# Designing a minibinder against a DUF2158 protein

The target is a DUF2158 domain-containing protein from Beijerinckiaceae.

Target sequence: MSFEAGDIVQLKSGGPAMTVSGSSAEGIHCLWFAEISGEVKSAVIPPICLELIVLDDDEDLDDEEIEDDEPLPISSGRRRRQ

Starting binder: SNNNLPKSPSEVPKNVGRNAKQMIQEIEAAKSIKEMKRIVKKYVRKLEREKKQVAPFLHLLYTLLIRLFKAIGYLYIRKALNQ

In silico complex, binder last:
Amino acid sequence: MSFEAGDIVQLKSGGPAMTVSGSSAEGIHCLWFAEISGEVKSAVIPPICLELIVLDDDEDLDDEEIEDDEPLPISSGRRRRQ
Amino acid sequence: SNNNLPKSPSEVPKNVGRNAKQMIQEIEAAKSIKEMKRIVKKYVRKLEREKKQVAPFLHLLYTLLIRLFKAIGYLYIRKALNQ
């Protein structure tokens, strides 16, 4: 079972969603947001403990509202394009 | 060895945790799936802009953080759809 950087995973036992930052002989390197502390944390976790979370949401976020980060000139407060 | 990735909260910019918390709070207050998607897009765009302004050794971190923010948001949306 292999995981790649950018994959979204979780512990098979439950827990927060994590993203894979890489892998090494020690295991899969993961990052997650710890809601209670408000911090991003990291750990190295054996691959046998992880399962992939499949997200098929790229199509939904890429509707007509995903024309990239184009701030409205009025609403941004920074009307400067200089 | 190559240690480009942060190993503790002090190595991740503190504003990232605050922004994740803010995104979650806004999503929890959202009144529609469309609003939840807009909120996720808003915070993802913010990270994408910051990524362009940080040093290259942080680009992998920001790419991963963007994916993490998307995952958090999408899982909230999935939970709302199951209710």

All structures and binding effects here are computed predictions, not measurements.

## 1. Lys21→Phe and Lys34→Arg

From what the model says, Lys21→Phe with Lys34→Arg likely diminishes binding. Arg34, on the binder's helix 2, forms a salt bridge with target Glu67, but Phe21 on helix 1 gives up lysine's faint contact with target Phe33. The binder moves, and its Val16 and Leu65 replace Ala20 and Ile24 against that ring. The new charge pair apparently cannot offset the rearrangement, so the starting design remains the parent sequence.

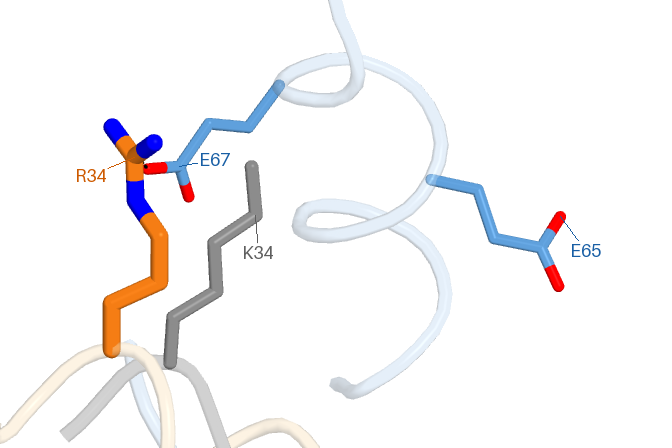
Lys34→Arg near target Glu65 and Glu67, with the old side chain gray, the new one orange and target residues blue. These views use one predicted model apiece and draw its polar contacts as dashes; the discussion ignores those that don't recur across predictions.

## 2. Lys21→Arg and Glu28→Arg

Model output for Lys21→Arg with Glu28→Arg: improved binding to the target. In an adjusted pose, Arg21 rests against target Phe33, which lysine only grazed. Further along helix 1, Arg28 replaces a glutamate that had no stable partner and forms a salt bridge with target Glu35. Arginine's flat, positive tip suits both aromatic rings and carboxylates, so either substitution could contribute. Both enter the parent sequence.

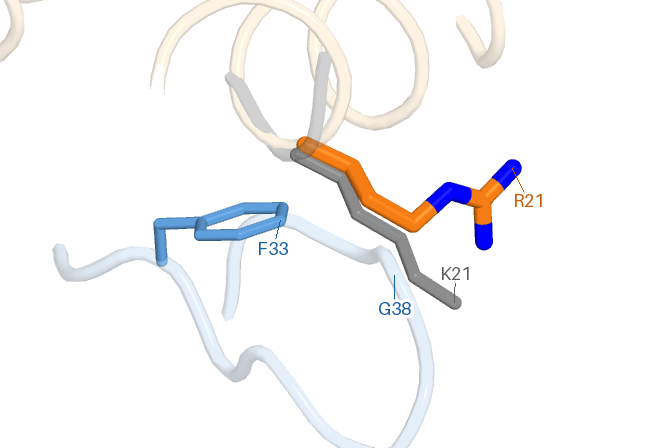
Lys21→Arg near target Phe33 and Gly38, with the old binder overlaid on the new pose.

## 3. Arg28→Asn and Leu75→Tyr

The Arg28→Asn, Leu75→Tyr mutant looks like a much worse binder than the parent sequence in the prediction. Short, neutral Asn28 loses the salt bridge to target Glu35. On helix 3, Tyr75 abandons leucine's hydrophobic contacts with target Ile53 and Leu55, and the binder shifts. Two separate anchors disappear together, so their individual costs are unknown. Neither substitution is kept.

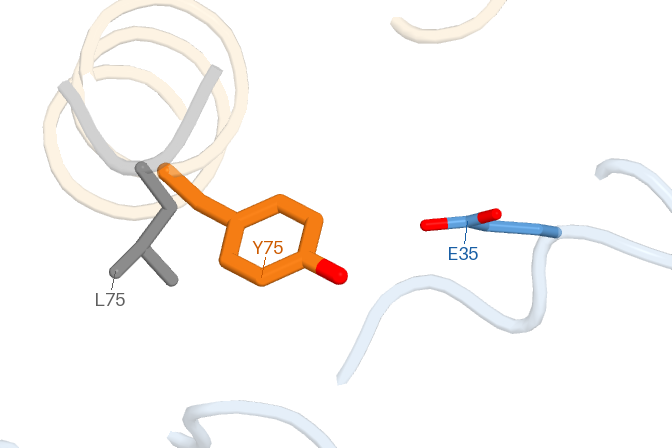
Leu75→Tyr and target Glu35, with the old binder overlaid on the new pose.

## 4. Ala29→Lys and Arg78→Leu

For Ala29→Lys with Arg78→Leu, the predicted outcome is looser binding than the parent sequence. Binder position 29 makes no lasting contact either way, while Leu78 loses arginine's light touch on target Leu55. The binder repositions, pulling its Arg21 and Ile24 off target Phe33. Removing a positive charge near target Asp56 to Asp58 may be responsible. The mutant is dropped.

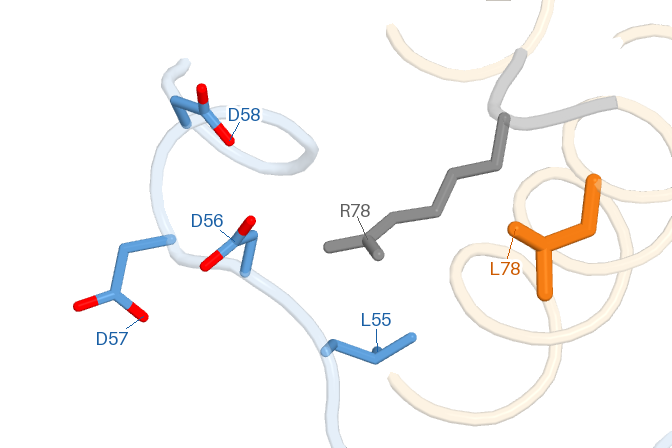
Arg78→Leu near target Leu55, Asp56, Asp57 and Asp58.

## 5. Gly17→Asn and Leu65→Ile

Here is how Gly17→Asn with Leu65→Ile comes out: it is predicted to bind about as well as the parent sequence. Where glycine made only glancing contacts, Asn17 meets target Glu39 and hydrogen-bonds to the backbone of target Val40. Ile65 preserves leucine's contact with that valine. However, the pose changes and binder Leu75 leaves target Ile53 and Leu55, perhaps cancelling the gain. The parent sequence stands.

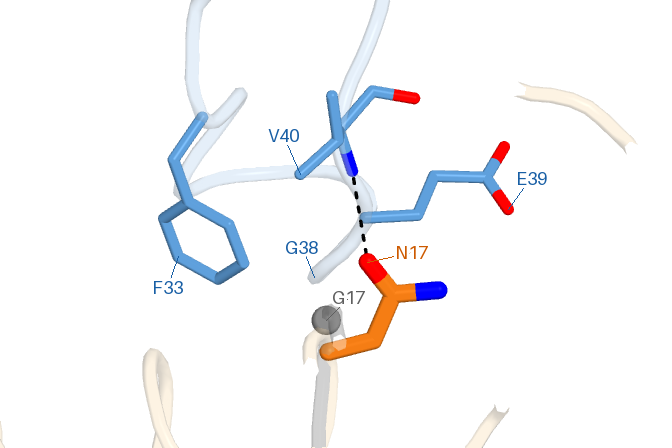
Gly17→Asn near target Phe33, Gly38, Glu39 and Val40.

## 6. Arg28→Glu and Arg78→Lys

According to the model, Arg28→Glu with Arg78→Lys likely weakens binding. Glu28 turns the salt bridge with target Glu35 into a close meeting of negative charges. Lys78 gains a salt bridge to target Asp56, but nearby binder Leu75 loses target Ile53 and Leu55. Repulsion and lost packing plausibly outweigh the new pairing, and both arginines stay.

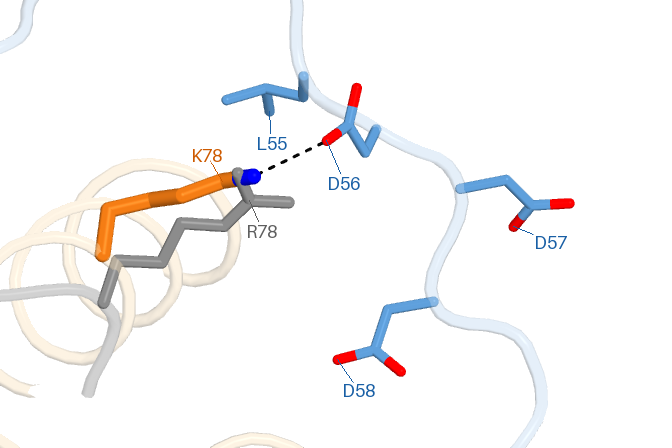
Arg78→Lys near target Leu55, Asp56, Asp57 and Asp58.

## 7. Arg18→Tyr and Ala71→Trp

Model output for Arg18→Tyr with Ala71→Trp: severely impaired binding. The complex cannot be placed reliably, so new contacts cannot be read. In the parent sequence, Arg18 only brushes target Gly38, whereas Ala71 on helix 3 sits against target Ile8. Tryptophan may be too large for that space, though the tyrosine could also matter. Both are discarded.

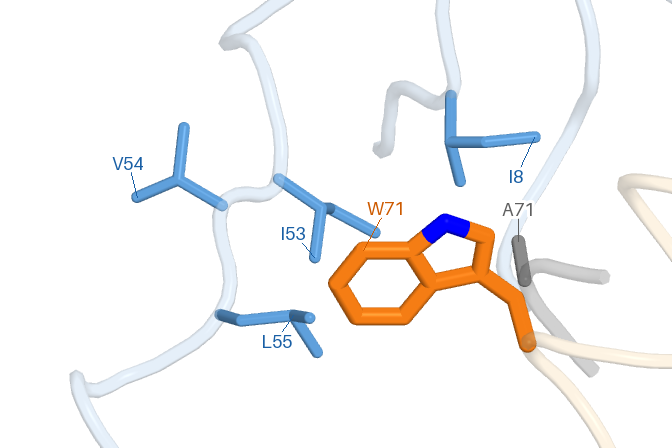
Ala71→Trp with target Ile8, Ile53, Val54 and Leu55.

## 8. Arg78→Leu and Ala80→Ser

The Arg78→Leu, Ala80→Ser mutant is modelled as a far worse binder than the parent sequence. Leu78 again finds no partner, and the more polar Ser80 loses alanine's marginal contact with target Leu72 and Pro73. The binder shifts away from contacts with target Phe33 and Ser21, much as it left Phe33 in mutant 4. That resemblance implicates Leu78 without isolating it. Neither substitution is retained.

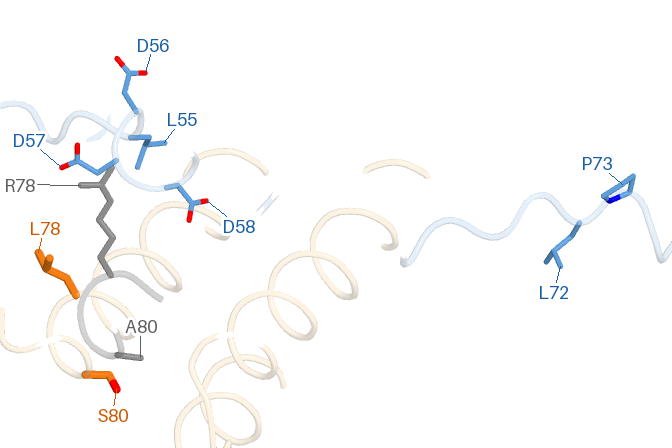
Arg78→Leu and Ala80→Ser with target Leu55, Asp56 to Asp58, Leu72 and Pro73.

## 9. Lys34→Asn and Gln83→Leu

With Lys34→Asn and Gln83→Leu, predicted binding is on par with the parent sequence. Asn34 replaces an unengaged lysine, hydrogen-bonding to the backbone of target Glu67 and touching target Asp69. At the binder's C-terminus, Leu83 loses glutamine's contact with target Pro73. These peripheral changes may balance or simply matter little. The parent sequence is unchanged.

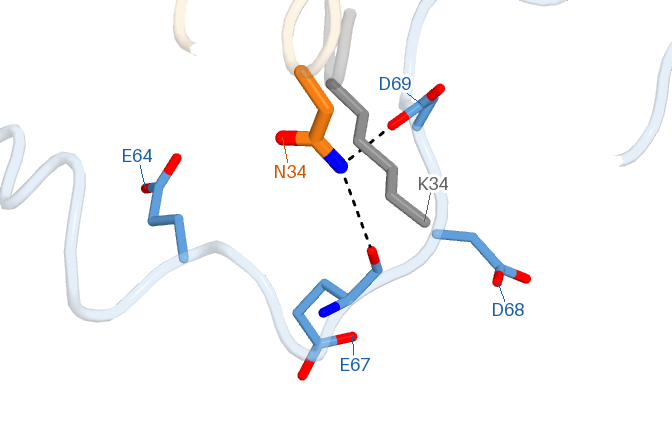
Lys34→Asn near target Glu64, Glu67, Asp68 and Asp69.

## 10. Arg21→Gly and Arg38→Asn

Here is the result for Arg21→Gly with Arg38→Asn: the mutant is expected to bind far worse. Gly21 has no side chain to cover target Phe33 and only skims target Ile36 and Gly38. Binder position 38 lacks steady contacts before and after. The pose slips, costing contacts at binder Ile24, Leu64 and Leu65. Glycine may also loosen helix 1, and the mutant removes two positive charges opposite an acidic target. It is set aside.

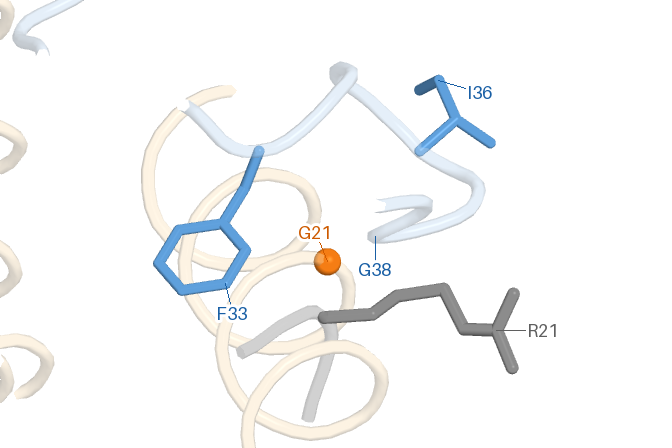
Arg21→Gly near target Phe33, Ile36 and Gly38.

## 11. Arg18→Lys and Ile33→Phe

From what the model says, Arg18→Lys with Ile33→Phe likely diminishes binding sharply. Lys18 keeps arginine's charge and slight contact with target Gly38. On helix 2, the new phenylalanine loses isoleucine's contact with target Leu72, and binder Arg21 comes off target Phe33. The bulkier ring might disturb the binder's helix packing, but the contacts do not fully explain so large a drop. The parent sequence stays.

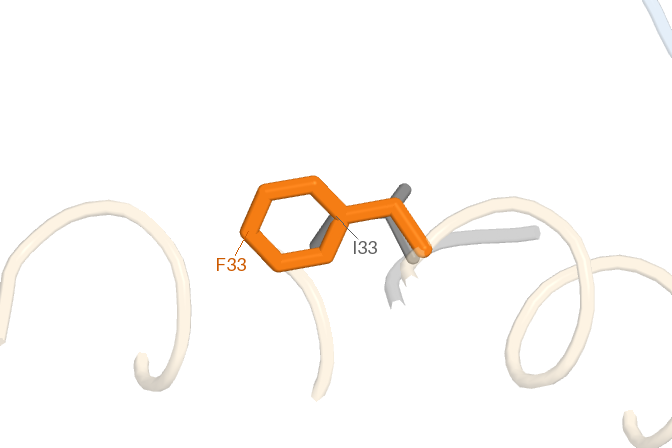
Ile33→Phe, with the old binder overlaid on the new pose and no target residue close enough to draw.

## 12. Arg67→Gln and Ala71→Lys

Model output for Arg67→Gln with Ala71→Lys: greatly impaired binding. Shorter Gln67 loses arginine's hydrogen bond to the backbone of target Gly6. Lys71 still touches target Ile8, but brings a long, charged side chain to a hydrophobic spot. The binder is displaced, with Arg21 and Ile24 leaving target Phe33. Crowding and the missing bond could both contribute, and neither substitution is kept.

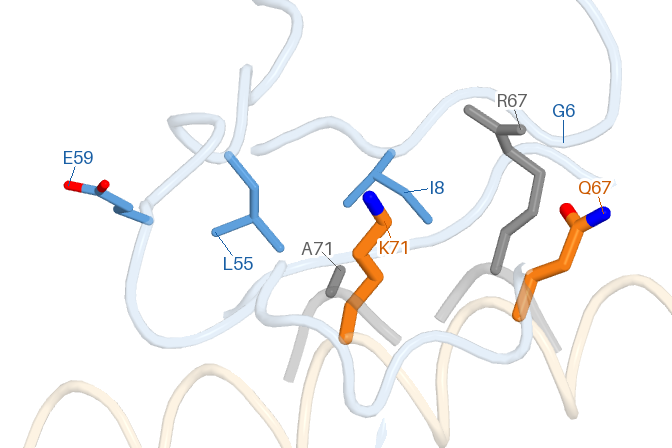
Arg67→Gln and Ala71→Lys near target Gly6, Ile8, Leu55 and Glu59.

## 13. Pro13→Lys and Tyr74→Lys

The Pro13→Lys, Tyr74→Lys mutant looks like a better binder than the parent sequence in the model. Lys13, early in helix 1, reaches target Val40, with which proline had no steady contact. On helix 3, Lys74 keeps tyrosine's contact with target Leu55 and trades target Leu61 for Glu59. Lysine probably suits this mixed surface because its hydrocarbon stem can lie against leucine while its charge faces an acidic stretch. Both substitutions are carried forward.

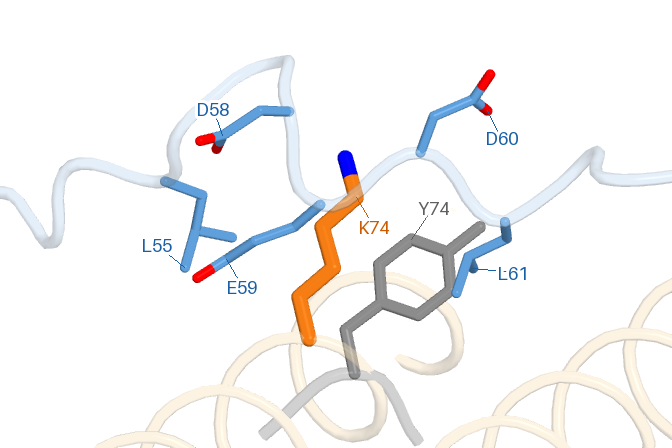
Tyr74→Lys near target Leu55, Asp58, Glu59, Asp60 and Leu61.

## 14. Leu64→Tyr and Leu75→Phe

For Leu64→Tyr with Leu75→Phe, the computed outcome is much looser binding than the parent sequence. Tyr64 retains leucine's contacts with target Ala5 and Ser21 and adds target Gly6. Phe75, however, loses target Ile53 and Leu55, and binder Arg78 loses its hydrogen bond to the backbone of target Val54. As with tyrosine in mutant 3, a ring seems to fit position 75 poorly. Both leucines stay.

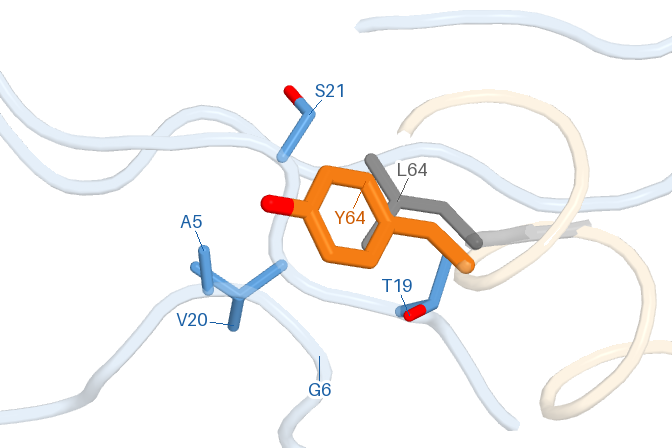
Leu64→Tyr near target Ala5, Gly6, Thr19, Val20 and Ser21.

## 15. Ala71→Gln and Leu75→Met

Here is how Ala71→Gln with Leu75→Met fares: it is predicted to bind far worse. Gln71 leaves target Ile8 and only grazes target Ala17 and Leu55. Met75 exchanges target Ile53 and Leu55 for a faint contact with target Glu35. Binder Lys74 and Arg78 lose contacts too, suggesting that this part of helix 3 needs a close fit of shape as well as hydrophobicity. The mutant is dropped.

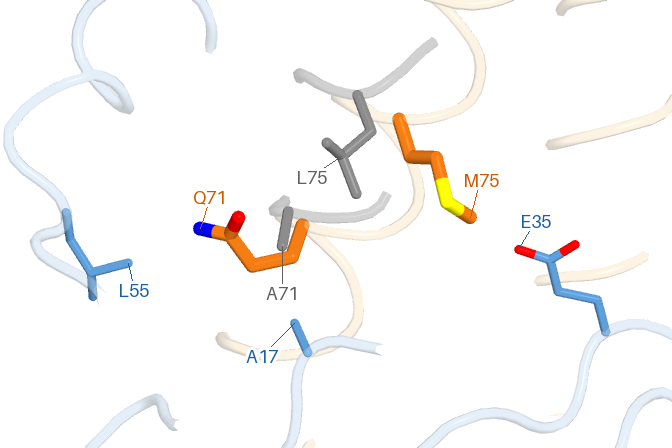
Leu75→Met and Ala71→Gln near target Ala17, Glu35 and Leu55, with the old binder overlaid on the new pose.

## 16. Gly17→Ala and Phe69→Val

According to the model, Gly17→Ala with Phe69→Val likely enhances binding. Binder Ala17 settles against target Phe33 and Glu39, where glycine made only light contacts nearby. Val69 gives up phenylalanine's contact with target Phe33, while binder Tyr76 gains a hydrogen bond to target Glu35. Alanine may fill a small gap and steady helix 1, and valine may make room, but their effects are not separated. Both join the parent sequence.

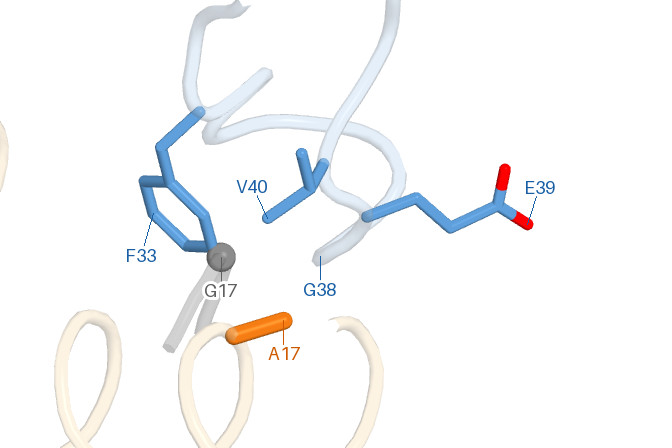
Gly17→Ala near target Phe33, Gly38, Glu39 and Val40.

## 17. Lys13→Pro and Arg21→Lys

Model output for Lys13→Pro with Arg21→Lys: essentially unaltered binding. The pose shifts, but Pro13 touches target Val40 as lysine did. Lys21 skims target Phe33, which arginine now also touches only lightly. Undoing both at little apparent cost hints that Lys74 and Arg28 mattered more in mutants 13 and 2, although the background has since changed. The parent sequence is retained.

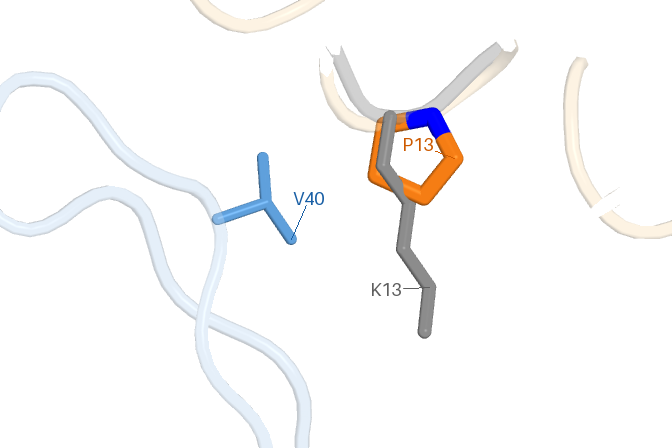
Lys13→Pro near target Val40, with the old binder overlaid on the new pose.

## 18. Lys37→Gln and Leu64→Glu

The Lys37→Gln, Leu64→Glu mutant is predicted to be a worse binder than the parent sequence. Gln37 on helix 2 loses lysine's contact with target Leu61. Glu64 keeps target Ser21 but loses target Ala5, placing a charge where leucine offered a nonpolar surface. Both substitutions also make the binder less positive, which probably suits this acidic target poorly. Neither is adopted.

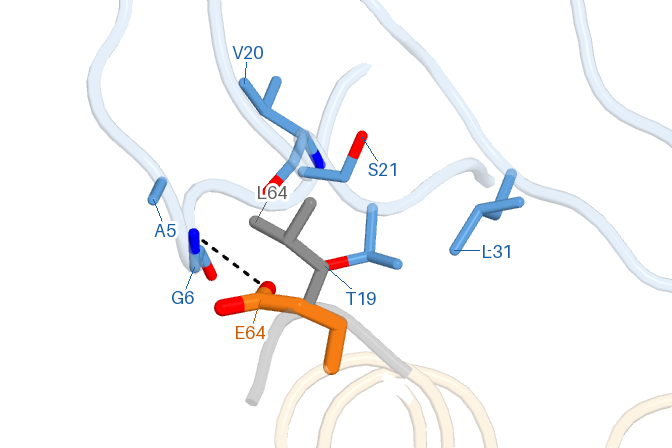
Leu64→Glu near target Ala5, Gly6, Thr19, Val20, Ser21 and Leu31.

## The best design

Mutant 16 is the best overall, with a confidently modelled interface and far better predicted binding than the start. It carries Pro13→Lys, Gly17→Ala, Lys21→Arg, Glu28→Arg, Phe69→Val and Tyr74→Lys.

Final binder: SNNNLPKSPSEVKKNVARNARQMIQEIRAAKSIKEMKRIVKKYVRKLEREKKQVAPFLHLLYTLLIRLVKAIGKLYIRKALNQ

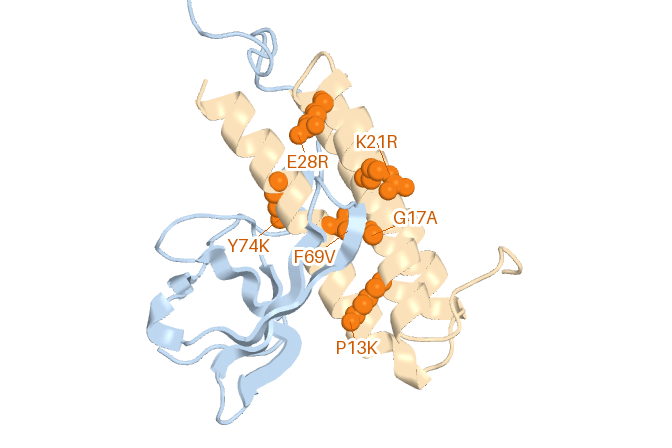
The final complex, with the target pale blue, the binder pale orange and side chains that differ from the start as orange spheres.

## What the target wants

The predictions favor a closely fitted helix 3, although every inference here rests on paired substitutions. Binder Leu64, Leu65 and Leu68 provide nonpolar contacts to the target's strands, while Ala71 meets target Ile8 and Leu75 meets target Ile53 and Leu55. Every mutant that enlarges Ala71 or replaces Leu75 is predicted to bind far worse. Long, positive side chains are favored alongside them, with Arg67, Lys74 and Arg78 hydrogen-bonding to the target backbone at Gly6, Asp56 and Val54, respectively.

On helix 1, the models favor Ala17, Ala20 and Ile24 around target Phe33, and Arg28 opposite target Glu35. Position 21 appears to accept arginine or lysine, and position 13 lysine or proline. On helix 2, they favor keeping Ile33 against target Leu72 and Lys37 against target Leu61.

The predictions argue against bulk at binder position 71, rings or methionine at 75, leucine at 78, glycine or phenylalanine at 21, and acids at 28 or 64. An extra salt bridge or hydrogen bond is unlikely to help if the central hydrophobic contacts slip.